Engineer: An arginine on a helix of the target, cell division protein FtsJ from Cohnella, meets three aromatic side chains of our starting nanobody.

The target is MKNLFLDDKRVAPDGYVLVKSVRQCIEYLERNAVARLSLDYNLGKNKPKGYRVALYMVRRKKFPPHITIHSNSPRGRMKMYRLLARHKPKGVSLEIRPLPTPLK

The nanobody is QVKLEESGGGLVQAGGSLRLSCAASGSTSSIFIVGWFRQAPGKEREFVADITLFGGRTYYADSVKGRFTIYRDNYKNTVYLQMNSLKPEDTAVYYCNAMTDEADGDYWGQGTQVTVSS

Predicted starting complex, target first:
């Protein structure tokens, strides 16, 4: 199984595959077994927010076993957290672990 | 920009069938998920089915599994919802929805009324 990191600016942690958009993230989730998914919220100007990946998972009832929200956007991470916490099955872990603001 | 146009709604007896169409125009290459939602009077809009265009993978709400089929026509930028064994509780306005990689937000069609008489 793979570890997946959704972020348009940051370098992925060791052992993580980087995807930079909602489309790329969903495409990867469709094709691969993912053990750990770490989500950002803001993915660039005029781009879909990471919240859309959360919606996809809820609508499809398909969740990686371990989900982290690494966004440092307070509103964005809580929006994703509330949605996922309300709908995830037992045994799916969900945590907020904000990362520092990306370098310009 | 993406425009979505639904068609195929109407009045049908319980047990009957209808096929809804969602035709996409504009920047259609940006679309990667097309889905159907429905809203009955006094209820919130609910998910019905979707299809991922890059892989063709489908998913259905429990209430429609085995009765509804979503599929695409690669020639016409059109996604269909075949609705079989219709029940009065399927009565709703059905909306097509598209997720794109060009904007924060979904595109929605105008809706098409489906009415199932008992």
């Amino acid at each position: 199984m793979k570890n997946l990191f959704l972020d348009d600016k940051r370098v992925a942690p060791d052992g993580y595959v980087l995807v930079k958009s909602v489309r790329q993230c969903i495409e990867y989730l469709e094709r691969n077994a993912v053990a750990r998914l770490s989500l950002d919220y803001n993915l660039g100007k005029n781009k879909p927010k990471g919240y859309r990946v959360a919606l996809y998972m809820v609508r499809r009832k398909k969740f990686p076993p371990h989900i982290t929200i690494h966004s440092n956007s307070p509103r964005g991470r809580m929006k994703m957290y509330r949605l996922l916490a309300r709908h995830k099955p037992k045994g799916v872990s969900l945590e907020i672990r904000p990362l520092p603001t990306p370098l310009k | 920009q993406v425009k979505l146009e639904e068609s195929g709604g109407g009045l049908v007896q319980a047990g009957g069938s209808l096929r809804l169409s969602c035709a996409a125009s504009g920047s259609t290459s940006s679309i990667f998920i097309v889905g159907w939602f429905r809203q009955a009077p006094g209820k919130e809009r609910e998910f019905v089915a979707d299809i991922t265009l890059f892989g063709g993978r489908t998913y259905y709400a429990d209430s429609v599994k085995g009765r509804f089929t979503i599929y695409r026509d690669n020639y016409k930028n059109t996604v269909y919802l075949q609705m079989n064994s219709l029940k009065p509780e399927d009565t709703a306005v059905y909306y097509c929805n598209a997720m794109t990689d060009e904007a924060d937000g979904d595109y929605w069609g105008q809706g098409t009324q489906v009415t199932v008489s008992s």

Analyst: That is target R59, against binder F37, F47 and Y59, numbering sequentially along each chain. The site is largely basic, with an acidic patch at E27 and E30. All structures and binding effects here are computed, not measured.

Engineer: What do F54I in CDR2 and M99F and D101E in CDR3 do?

Analyst: Predicted binding is stronger, making this the working design. The pose shifts. M99 touched target R52, whereas F99 also covers L55 and Y56, plausibly a better hydrophobic fit. E101 preserves the salt bridge to R23, and I54 trades I26 for R31.

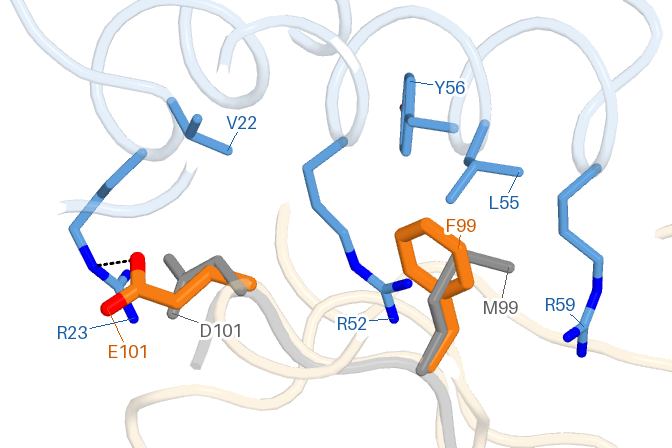
M99F and D101E near target R23, R52, L55 and Y56, old binder overlaid on the new pose, with old side chains gray, new orange and target blue. The close-ups each come from a single predicted structure, whose polar contacts are dashed; the discussion ignores those that don't recur across predictions.

Engineer: And F99M with D104N, in CDR3?

Analyst: That variant underperforms badly in silico. Position 104 has no lasting contact either way, while methionine gives up the ring's packing on target R52, L55 and Y56, the likelier cause.

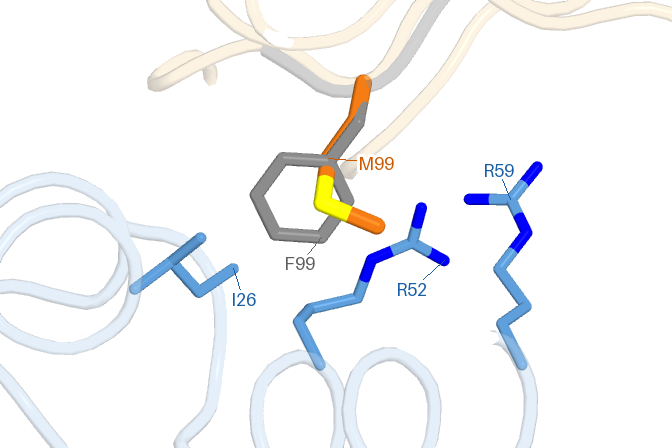
F99M near target I26, R52 and R59, old binder overlaid on the new pose.

Engineer: T52S in CDR2 with A103E in CDR3?

Analyst: The pair is predicted to improve binding and joins the working design. Serine keeps threonine's hydrogen bond to target E30 with less packing. Alanine only grazed R52, while E103 reaches K49 and bonds to its backbone. Either change could be responsible.

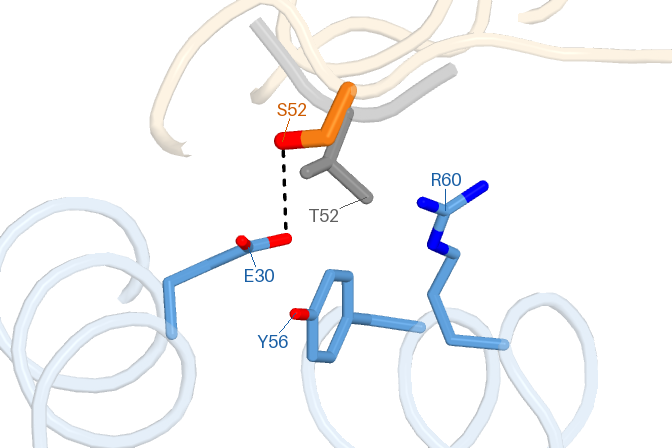
T52S beside target E30, Y56 and R60.

Engineer: F32L and I33L in CDR1, with G55T and S in place of arginine, R57S, in CDR2?

Analyst: This outperforms in silico, so all four carry forward. T55 adds a hydrogen bond to target E30, which glycine hardly reached. S57 adds one to R60 and removes a positive charge near K62. The leucines stay on R23, Y56 and R59 but release I26 and R60, so the gain may come from CDR2.

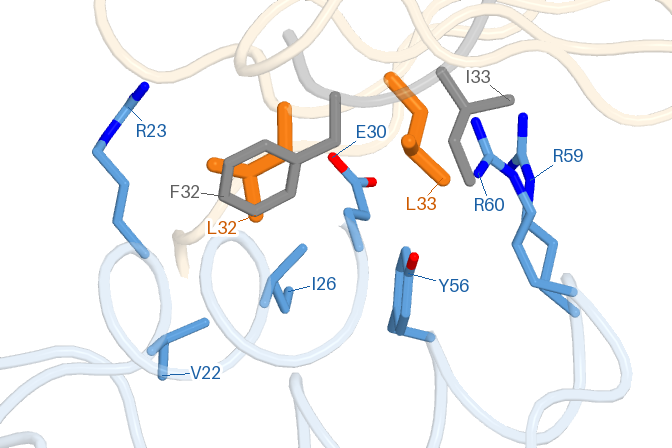
I33L and F32L near target R23, I26, Y56, R59 and R60.

Engineer: I51W in CDR2 with F99E?

Analyst: Predicted binding is weaker, and the working design stays. Position 51 remains peripheral. E99 forms a salt bridge with target R59 but abandons R52, L55 and Y56, suggesting charge cannot replace that packing.

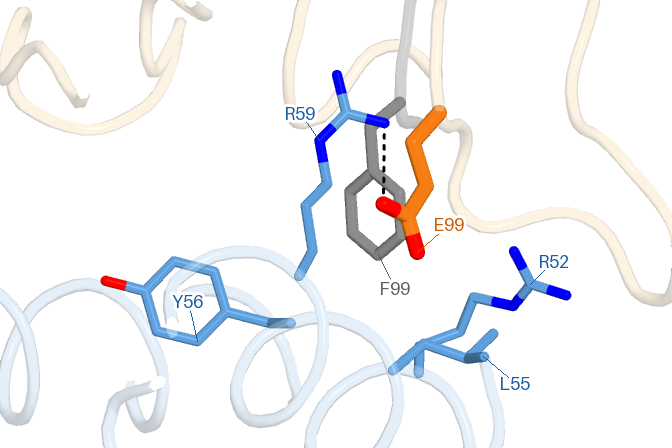
F99E near target R52, L55, Y56 and R59.

Engineer: T58D in CDR2, with E103D and D106Q in CDR3?

Analyst: Predicted binding is about the same, so none is kept. Salt bridges from 103 to target K79 and from 106 to R52 disappear, though the shorter D103 gains backbone hydrogen bonds, perhaps compensating. Position 58 stays marginal.

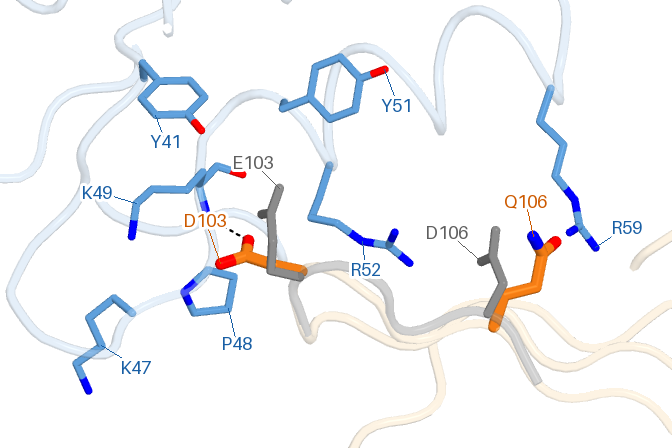
E103D and D106Q near target P48, K49, R52 and R59.

Engineer: T55L, S57K and F99L?

Analyst: They are predicted to impair binding. L55 and K57 keep backbone hydrogen bonds but lack the hydroxyls that engaged target E30 and R60. L99 holds only target L55 of the ring's former patch.

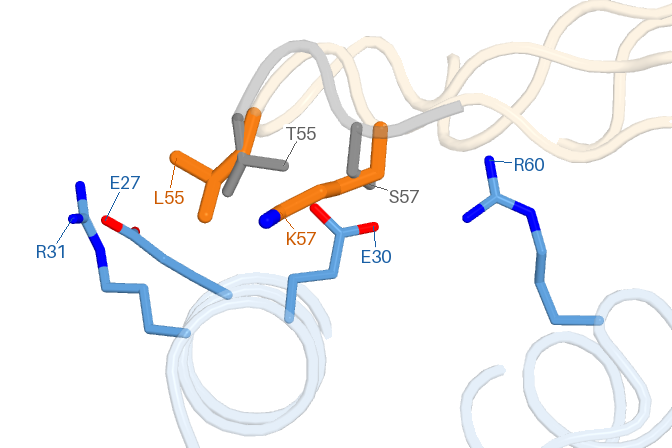
T55L and S57K near target E27, E30, R31 and R60.

Engineer: L32Q, F99D and, in CDR2, Y59W?

Analyst: Predicted binding is far weaker. No reliable pose emerges, so the new contacts are unknown. The replaced residues had all supplied packing, against target R23, R60, K61 and the L55 patch.

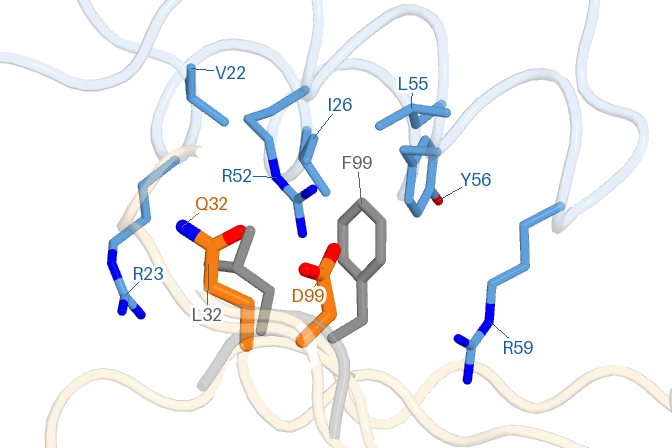
F99D and L32Q, overlaid on the earlier pose, near target R23, R52, L55 and Y56.

Engineer: G35I in CDR1, with Y59F and D106T?

Analyst: In silico, this underperforms severely. I35 presses on target R59, and binder D50 loses its salt bridge there, possibly through crowding. F59 no longer rests on R60 and K61, and T106 cannot pair with R52.

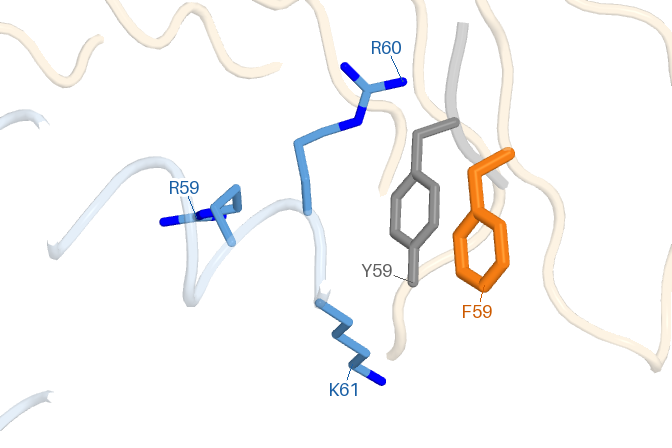
Y59F beside target R59, R60 and K61.

Engineer: G35Y with T58P?

Analyst: These are predicted to impair binding greatly. Y35 contacts target R59, while binder L33, F37 and D50 lose their packing on it. Glycine may leave room for the arginine, though proline could also distort CDR2.

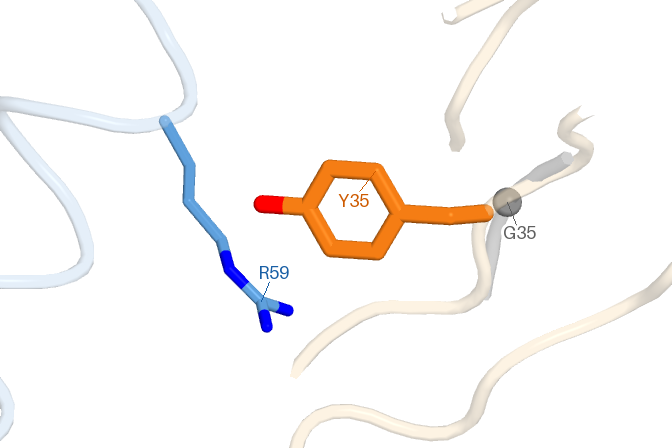
G35Y beside target R59.

Engineer: V34W in CDR1 with D106W?

Analyst: Predicted binding is essentially unchanged, and we keep the working design. Both tryptophans only brush the target. The salt bridge from 106 to target R52 again goes, so it looks dispensable.

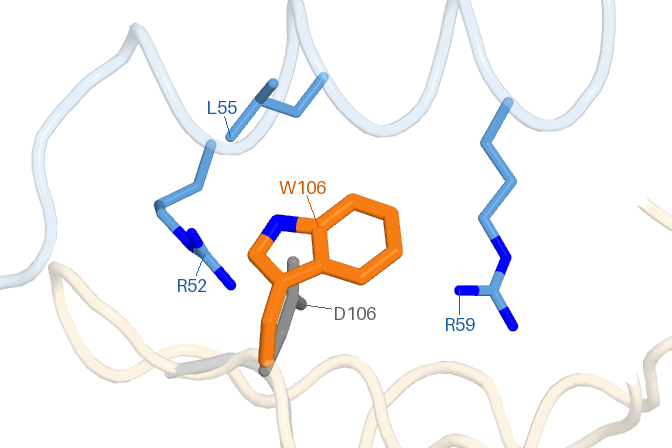
D106W near target R52, L55 and R59.

Engineer: L32R, L33V, I54L and, in CDR3, E102F?

Analyst: The set underperforms in silico. R32 brings like charge to target R23, which loses its salt bridge with binder E101. The smaller V33 lets go of R59, and F102 trades a backbone bond to R52 for packing on P48. L54 adds R23 contact, apparently not enough.

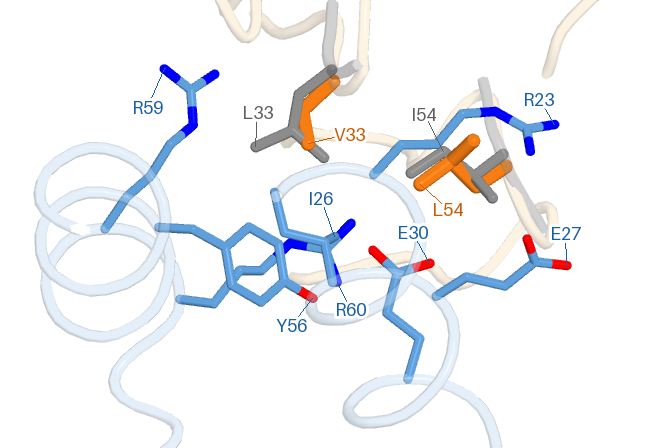
I54L and L33V near target R23, I26, E27, Y56 and R59.

Engineer: L33W, T58D and E101Q?

Analyst: Predicted binding is much weaker. Neutral Q101 forfeits the salt bridge to target R23. W33 adds R60 contact, but binder F99 comes off Y56, perhaps displaced by the bulk. T58D was tolerated earlier, making it less suspect.

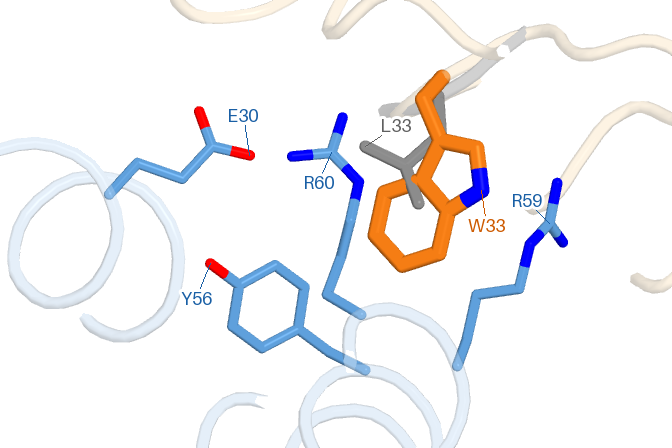
L33W near target E30, Y56, R59 and R60.

Engineer: D50Q in CDR2 with E103M?

Analyst: That pair is predicted to impair binding. D50 formed salt bridges with target R59 and R60, which glutamine scarcely reaches. M103 swaps K49 and K79 for P48. Both changes remove acids facing basic residues.

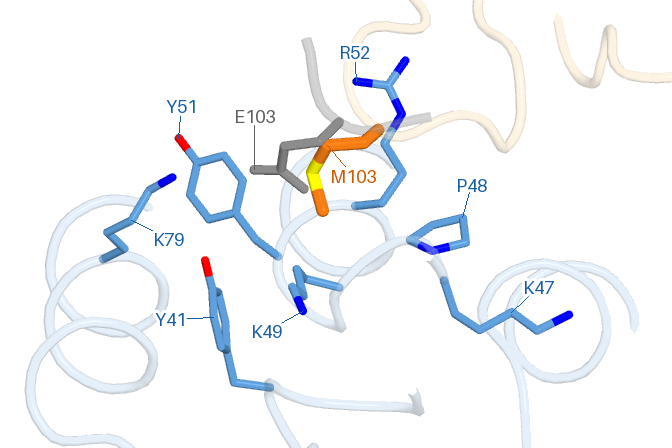
E103M near target P48, K49 and K79.

Engineer: L33N and S57W, with N97D and E102N in CDR3?

Analyst: This underperforms by a wide margin in silico. N33 bonds to target E30 instead of packing on Y56 and R59, and W57 loses serine's bonds to R60. Those losses probably outweigh D97 turning a hydrogen bond with R59 into a salt bridge. N102 retains the backbone bond to R52.

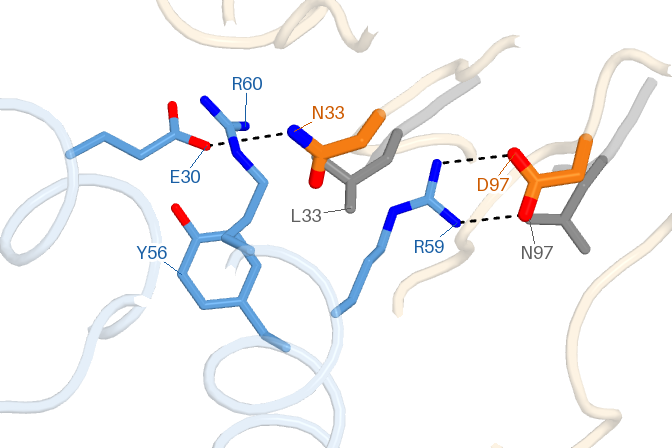
L33N and N97D near target E30, Y56, R59 and R60.

Engineer: S30F in CDR1, with N97D and D106L?

Analyst: Predicted binding holds level, so nothing carries forward. D97 gains the salt bridge to target R59 as L106 drops the one to R52, possibly an even trade. Position 30 still just skims R23.

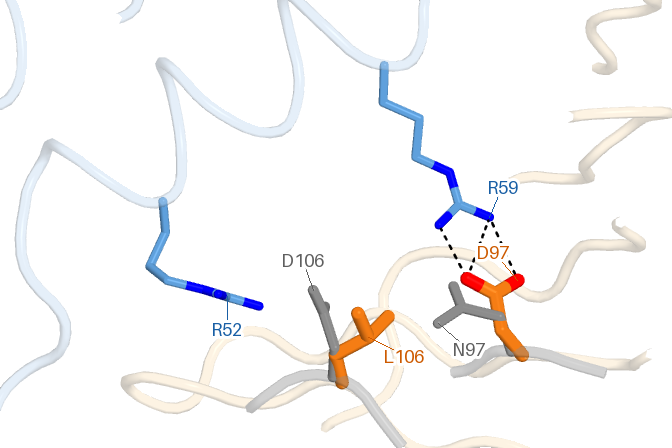
N97D and D106L near target R52 and R59.

Engineer: D50T with N97S?

Analyst: Predicted binding is weaker. Threonine loses the salt bridges to target R59 and R60, and the shorter S97 loses the hydrogen bond to R59, leaving that arginine less well supported.

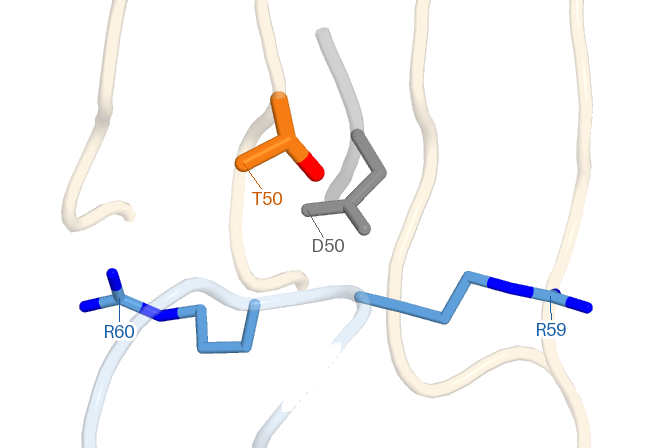
D50T beside target R59 and R60.

Engineer: Which design comes out best?

Analyst: The working design, with F32L, I33L, T52S, F54I, G55T, R57S, M99F, D101E and A103E. It has a confidently modelled interface and far outperforms the start in silico.

Its sequence is QVKLEESGGGLVQAGGSLRLSCAASGSTSSILLVGWFRQAPGKEREFVADISLITGSTYYADSVKGRFTIYRDNYKNTVYLQMNSLKPEDTAVYYCNAFTEEEDGDYWGQGTQVTVSS

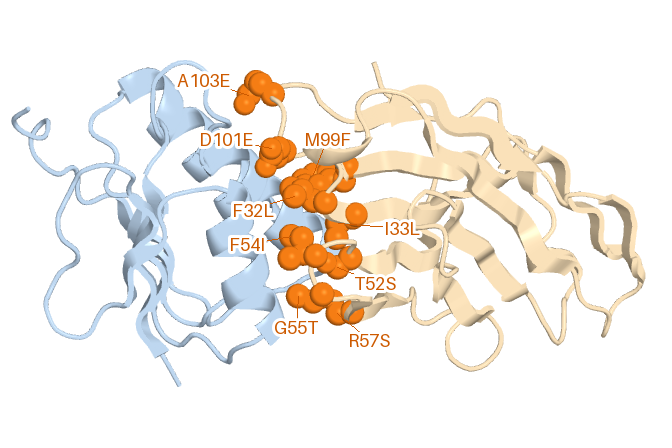
The whole complex, target pale blue and binder pale orange, with side chains that differ from the start as orange spheres.

Engineer: What does this target want from a binder?

Analyst: Changes came in groups, so individual roles are inferred. The predictions favor phenylalanine at binder 99 against target R52, L55 and Y56, and a medium hydrophobic residue at 33 against Y56 and R59. They favor acids at 50 for R59 and R60, at 101 for R23, and at 103 near K49. Small hydroxyl side chains suit 52 and 55 facing E30, and 57 facing R60, with tyrosine at 59 against R60 and K61. Position 106 appears flexible. The predictions argue against bulk at 35, positive charge beside target R23, neutralizing binder D50 or E101, and giving up the ring at 99.